Client: My target is the small subunit of 3-isopropylmalate dehydratase: MTGRALKYGADVNTDVIIPSRYLSLVDPHELGKHAMEGLDSDFAVKVKEHDVLVAGRNFGCGSSREQAPLALKYAGVKCVLADSFARIFFRNAINIGLPVMECEGIHANVKEGDVLSVDPAKGVVRNHRTGIAWNVPPVPEFLLEIMEKGLVQYVKDRRDRR

The starting design is a 93-residue minibinder: HAEKLPEEEFRDAFLDLLGDVVELNLNGEDPNNEEIQDRVLELKARADGDTARLAINLSRQLAGEMHDEPAIQKFAAWAIAQAREVVEEAENQ

Co-folded model of the target and the binder:
Amino acid sequence: MTGRALKYGADVNTDVIIPSRYLSLVDPHELGKHAMEGLDSDFAVKVKEHDVLVAGRNFGCGSSREQAPLALKYAGVKCVLADSFARIFFRNAINIGLPVMECEGIHANVKEGDVLSVDPAKGVVRNHRTGIAWNVPPVPEFLLEIMEKGLVQYVKDRRDRR
Amino acid sequence: HAEKLPEEEFRDAFLDLLGDVVELNLNGEDPNNEEIQDRVLELKARADGDTARLAINLSRQLAGEMHDEPAIQKFAAWAIAQAREVVEEAENQ
Repeated sequence: MTGRALKYGADVNTDVIIPSRYLSLVDPHELGKHAMEGLDSDFAVKVKEHDVLVAGRNFGCGSSREQAPLALKYAGVKCVLADSFARIFFRNAINIGLPVMECEGIHANVKEGDVLSVDPAKGVVRNHRTGIAWNVPPVPEFLLEIMEKGLVQYVKDRRDRR
Repeated sequence: HAEKLPEEEFRDAFLDLLGDVVELNLNGEDPNNEEIQDRVLELKARADGDTARLAINLSRQLAGEMHDEPAIQKFAAWAIAQAREVVEEAENQ
């Protein structure tokens, strides 16, 4: 996939990704309306044109909030590229099919608006402006399948194969 | 006391359960039945914090994709509540 970078700093914690007052929402589409509300009031507008998040170290740090990566996904974020991630945020994002890729040095080597190629299946990220590339572990295949066809269709197909 | 399931084994069992929940709902049957509830409780007894978080995430995604299905909303809310107990216990240790 290809998208433009929306750039944030280090230590973007789950409290700013999805504020605590929204954690009772069950519908992920409602969660998505409030993504990044604790950090950037313009996020909902910016993400429409810049759907690849780029961040520094420790993205998703702070308290464990499984709602945080879900809010990002349903806000329209296609993937998150960061220097590093908090473990629980990384696992939660993978579990819901939001691609998260740990790309050492990406924050320093990406400017807001840069066009990035991201291939979660091959684990490759490339900045078109500079030609710099990152090779990282691929996203697991079952999650790529869920991302492509959705959970409902995936579990129906899984059941048919039983 | 039951032995905790490896993550891949738990994931596969929960995805199979979700497939049966969806199928029951599509056939006009109530997925909130004793058999489904017993299977959730069996998985709950064998869950740790990581697998409980996986179950929460998948249940929320199911609810989002089947937004207009009341029986699915009821199932998801209940399953999330069960898994949340495991997450909270794990965080208190």

How does it sit on the target?

Consultant: Mainly through its first and third helices. On helix 1, the binder's Asp12, Asp16 and Asp20 form salt bridges with a basic patch made of the target's Arg158, Arg159 and Arg162. Helix 3 runs from binder Asp50, paired with target Arg87 and Arg91, to binder Glu65, which hydrogen bonds to the backbone of target Leu151 and Val152. All structures, and all verdicts on binding, are computed rather than measured. Each mutant is built on the best design so far, the template, and compared with it.

Client: What happens with aspartate 20 to tryptophan and aspartate 50 to tryptophan?

Consultant: The mutant ranks about level, so the template stays. Both binder positions trade salt bridges for packing: Trp20 lies against target Arg159, and Trp50 against target Arg87, Ile88 and Arg91. That packing, with a new salt bridge from binder Glu23 to target Arg159, may offset the loss.

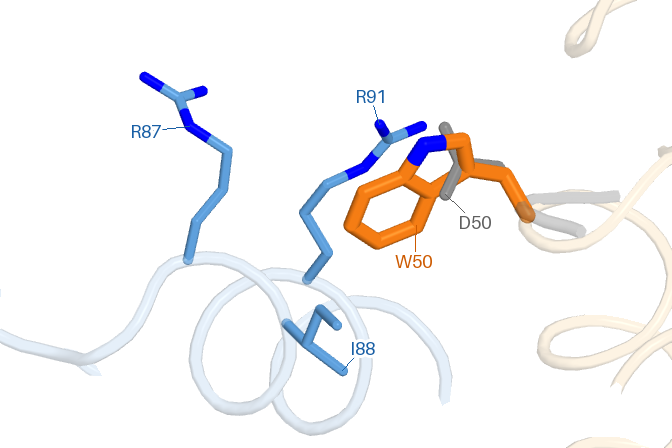
Aspartate 50 to tryptophan, with the old side chain gray, the new one orange, and target Arg87, Ile88 and Arg91 blue. The close-ups each come from a single predicted structure, whose polar contacts are dashed; the text follows the consensus of the predictions, so the two can differ.

Client: And glycine 19 to leucine with leucine 62 to tyrosine?

Consultant: That ranks far lower. Binder Gly19 only grazes the target, whereas Leu19 presses on target Val155, Lys156 and Arg159. Binder Tyr62 rests on target Val152, which the leucine hardly reached. Meanwhile the binder's Leu15, Asp20 and Val22 lose existing contacts, so bulk at position 19 may displace helix 1, though either substitution could be responsible.

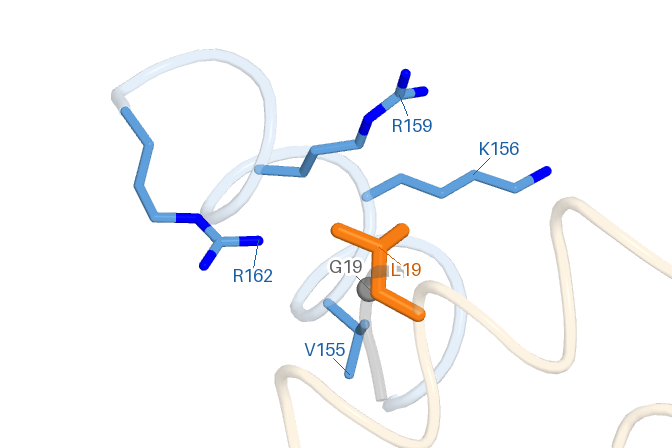
Glycine 19 to leucine, beside target Val155, Lys156, Arg159 and Arg162.

Client: What about glutamate 7 to tryptophan and glutamate 65 to arginine?

Consultant: This pair ranks lower. Binder Trp7 lies on target Arg91 and Asn95, giving up the salt bridge to that arginine. Binder Arg65 still touches target Val152, but the hydrogen bonds to the target's backbone disappear. A carboxylate can accept bonds from backbone amides and arginine cannot, which plausibly contributes.

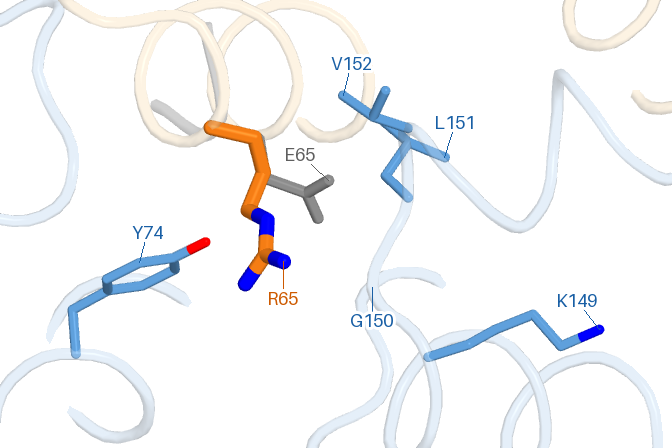
Glutamate 65 to arginine, near target Gly150, Leu151 and Val152.

Client: How does leucine 62 to glycine fare?

Consultant: Its rank is essentially unchanged, and it isn't kept. Either binder residue only skims target Leu151 and Val152, so the leucine appears to add little to the interface.

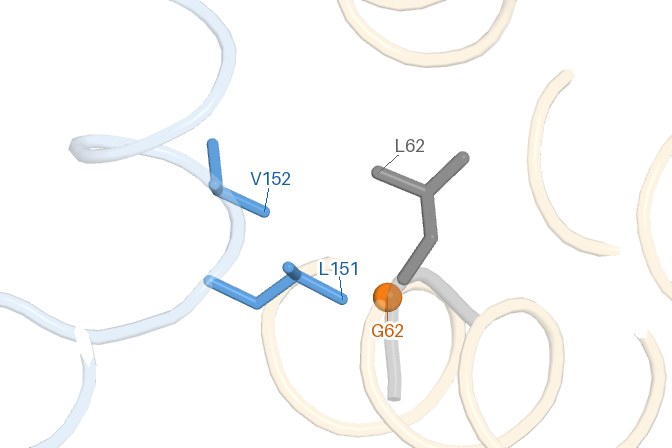
Leucine 62 to glycine, with target Leu151 and Val152.

Client: And glycine 19 to glutamine with arginine 53 to isoleucine?

Consultant: The mutant ranks lower than the template. Unlike glycine, binder Gln19 hydrogen bonds to the backbone of target Val155 and packs around it, but binder Asp16 loses its salt bridge to target Arg162. Binder Ile53 also forfeits the arginine's hydrogen bond to target Ser64 and its packing against target Ile88. Crowding at 19, shorter reach at 53, or both could explain it.

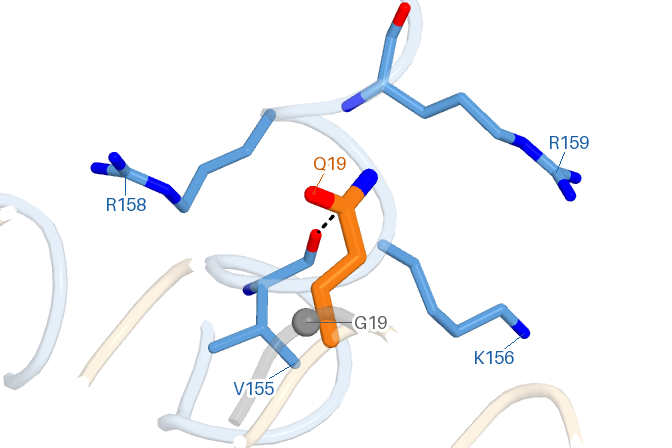
Glycine 19 to glutamine, alongside target Val155, Lys156, Arg158 and Arg159.

Client: What comes of glutamate 23 to tyrosine and histidine 67 to glutamate?

Consultant: Roughly a tie with the template, which stays. Binder Tyr23 leans on target Arg159 as the glutamate did. Binder Glu67 gains a hydrogen bond to target His29, but puts negative charge near target Asp27, which the histidine merely brushed. Those effects may cancel.

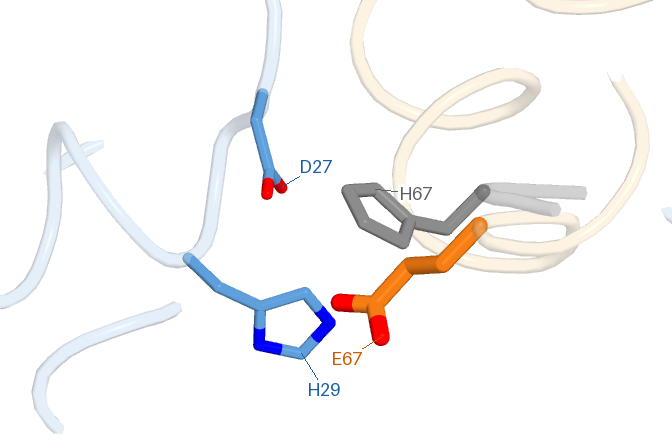
Histidine 67 to glutamate, with target Asp27 and His29.

Client: How about valine 22 to phenylalanine and aspartate 50 to glutamate?

Consultant: Together they rank lower. Binder Phe22 keeps contact with target Lys156 and adds target Val152, while binder Leu26 loses touch with that lysine. Binder Glu50 retains the salt bridge to target Arg91 but drops the one to target Arg87. Since the tryptophan mutant loses both and holds its rank, I suspect the bulk at 22, though it isn't isolated.

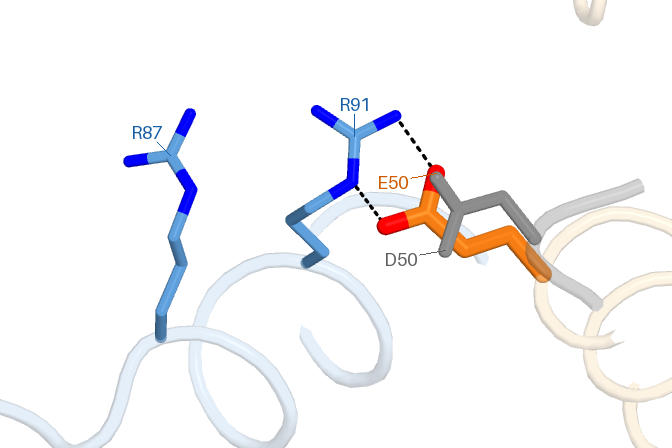
Aspartate 50 to glutamate, facing target Arg87 and Arg91.

Client: What does leucine 15 to phenylalanine do?

Consultant: It ranks higher and becomes the template. On binder helix 1, Leu15 touches target Tyr154 and Arg158. Phe15 keeps these and extends to the target's Phe142, Ile146, Leu151 and Val155, while binder Leu18 also settles against that valine. The broad ring seems to cover a hydrophobic patch that leucine only borders.

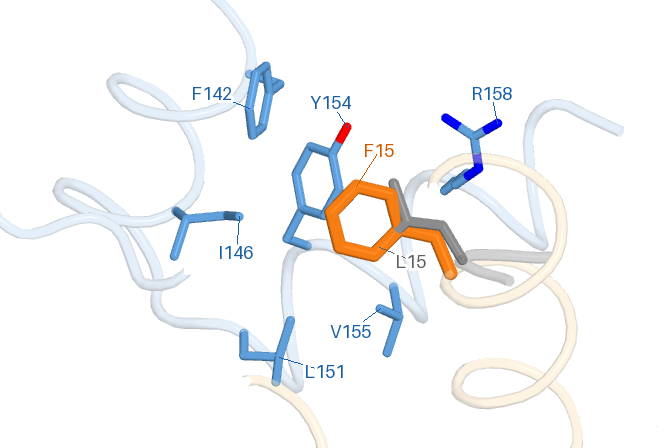
Leucine 15 to phenylalanine, among target Phe142, Ile146, Leu151, Tyr154, Val155 and Arg158.

Client: And arginine 60 to tyrosine with glycine 64 to alanine?

Consultant: This mutant ranks higher, and both substitutions join the template. On helix 3, binder Arg60 had hydrogen bonds to the target's backbone and a salt bridge to target Glu66. Tyr60 gives those up, keeps the packing against target Val26, Gln67 and Leu70, and adds contact with target Pro28 and a hydrogen bond to target Gln67. Binder Ala64 sets a methyl group against target Pro28 and Tyr74, where glycine offered just a backbone hydrogen bond to target His29. This largely nonpolar surface may favor the extra packing, but the credit belongs to the pair.

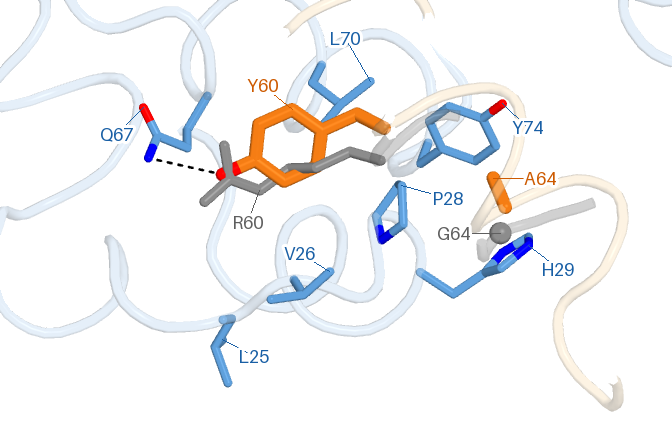
Arginine 60 to tyrosine and glycine 64 to alanine, with target Val26, Pro28, His29, Gln67, Leu70 and Tyr74.

Client: What about asparagine 32 to leucine and glutamine 61 to tryptophan?

Consultant: The pair ranks far higher and is carried forward. Binder Gln61 touches only target Leu151, whereas Trp61 spans the target's Asn95, Ile96, Gly97, Ile146 and Leu151. Binder Leu58 loses its contact with target Leu151, and binder Tyr60 its hydrogen bond. Position 32, in a binder loop, makes no lasting contact either way, so burying the large indole is the likelier cause.

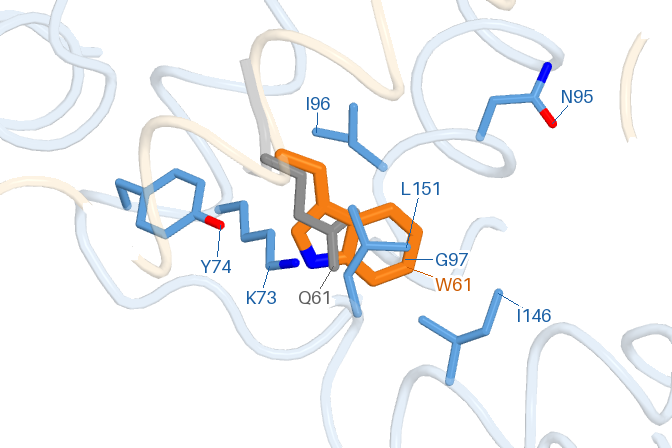
Glutamine 61 to tryptophan, near target Asn95, Ile96, Gly97, Ile146 and Leu151.

Client: How do glutamate 7 to aspartate and valine 22 to methionine fare?

Consultant: They rank far lower. The binder's shorter Asp7 loses the salt bridge to target Arg91. Binder Met22 spreads from target Lys156 onto target Val152 and Val155, while the binder's Phe15 and Leu18 lose contact with the latter. Lost charge pairing and crowding are both plausible, and each echoes an earlier mutant.

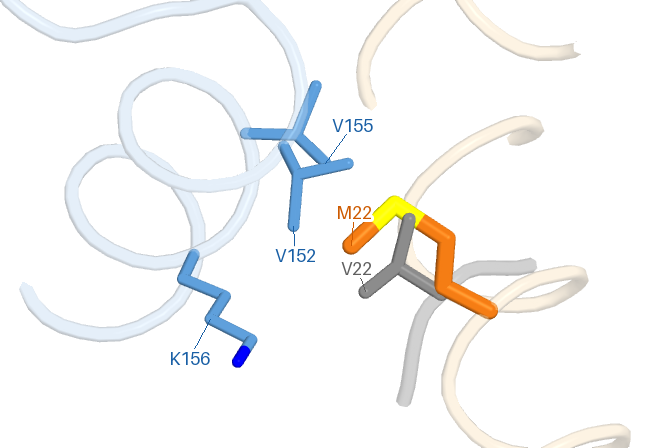
Valine 22 to methionine, beside target Val152, Val155 and Lys156.

Client: And aspartate 16 to tyrosine?

Consultant: The rank holds about steady, so the template is unchanged. Binder Asp16 forms salt bridges with target Arg158 and Arg162; Tyr16 instead lies against both and target Arg159. Aromatic rings can pack well with arginine, which may make this an even exchange.

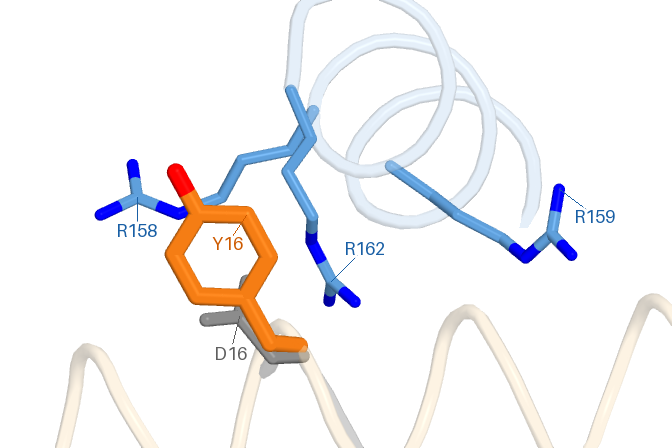
Aspartate 16 to tyrosine, with target Arg158, Arg159 and Arg162.

Client: What happens with phenylalanine 15 to leucine and glutamate 23 to phenylalanine?

Consultant: It ranks about the same and isn't adopted. Binder Leu15 retreats to target Tyr154 and Arg158, and binder Phe23 rests on target Arg159 as the glutamate did. The contacts don't explain why losing the ring at 15 is tolerated. Phe23 may compensate, or Phe15 may matter less now that binder Trp61 also covers target Ile146 and Leu151.

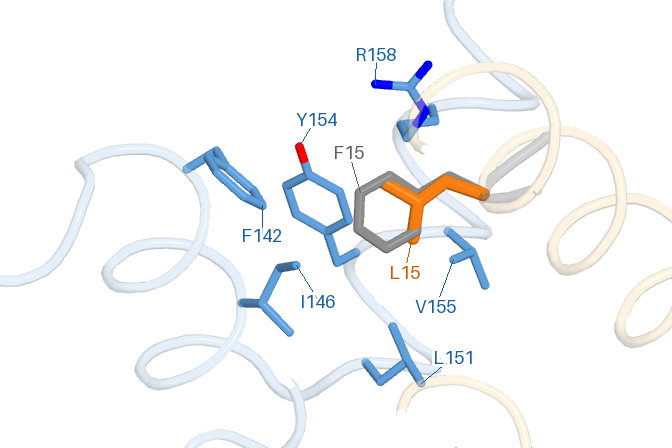
Phenylalanine 15 to leucine, among target Phe142, Ile146, Leu151, Tyr154, Val155 and Arg158.

Client: And phenylalanine 15 to leucine with tryptophan 61 to glutamine?

Consultant: That combination ranks far lower. Binder Leu15 again reaches only target Tyr154 and Arg158, and binder Gln61 only target Leu151, so both rings are gone from the hydrophobic patch. Because the previous mutant tolerates Leu15, this points to Trp61 as important, although the two mutants also differ at binder position 23.

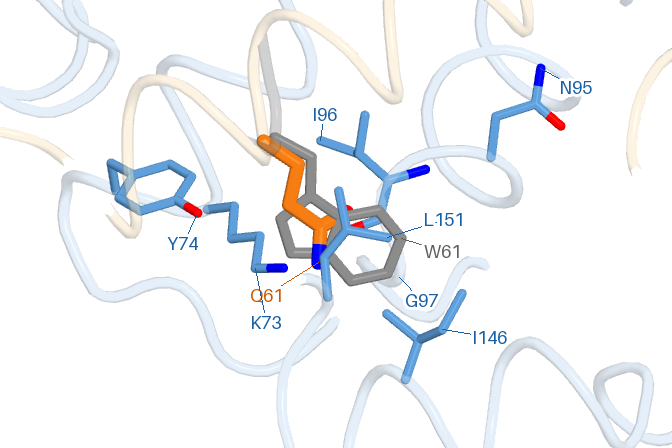
Tryptophan 61 to glutamine, near target Asn95, Ile96, Gly97, Ile146 and Leu151.

Client: What about methionine 66 to tryptophan?

Consultant: There is no real change in rank, and the template stays. In this binder loop either side chain rests on target Val152, so the larger one finds no new partner.

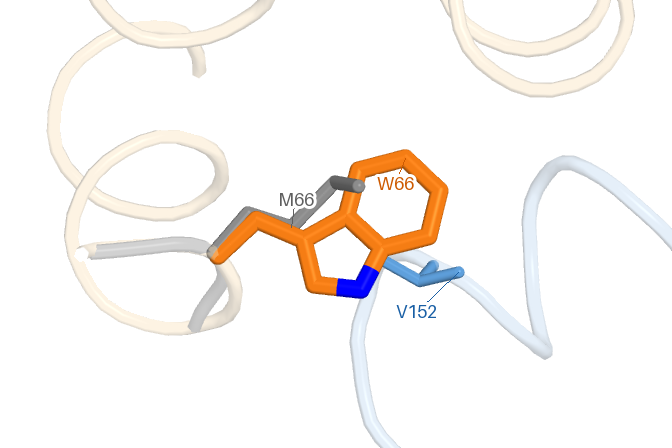
Methionine 66 to tryptophan, next to target Val152.

Client: Which design is best overall?

Consultant: The one carrying leucine 15 to phenylalanine, asparagine 32 to leucine, arginine 60 to tyrosine, glutamine 61 to tryptophan and glycine 64 to alanine. It ranks far higher than the start, and its interface is predicted with confidence.

Its sequence is: HAEKLPEEEFRDAFFDLLGDVVELNLNGEDPLNEEIQDRVLELKARADGDTARLAINLSYWLAAEMHDEPAIQKFAAWAIAQAREVVEEAENQ

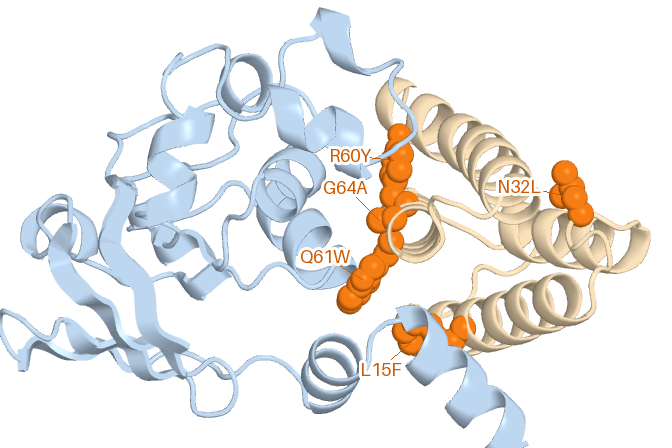
The whole final complex, with the target pale blue, the binder pale orange, and side chains that differ from the start as orange spheres.

Client: So what does this target want from a binder?

Consultant: The predictions favor aromatic cover of the hydrophobic patch around target Ile96, Ile146 and Leu151. Binder Trp61 appears central, with support from Phe15, whose benefit is clearest before the tryptophan arrives. They also favor binder Tyr60 and Ala64 together against the surface around target Pro28.

Around that core, they favor keeping the binder's polar anchors: Glu7 for target Arg91, Arg53 for target Ser64, and Glu65 for the backbone of target Leu151 and Val152. They disfavor enlarging binder Gly19 or Val22, which face the target helix bearing Val155 and Lys156. Both lessons come from paired substitutions, so they are tentative. Binder positions 16, 20, 23, 62, 66 and 67 look more permissive, each accepting a substitution in a mutant of similar rank. Added bulk is predicted to help where it reaches open nonpolar surface, and is best avoided where the helices already sit close.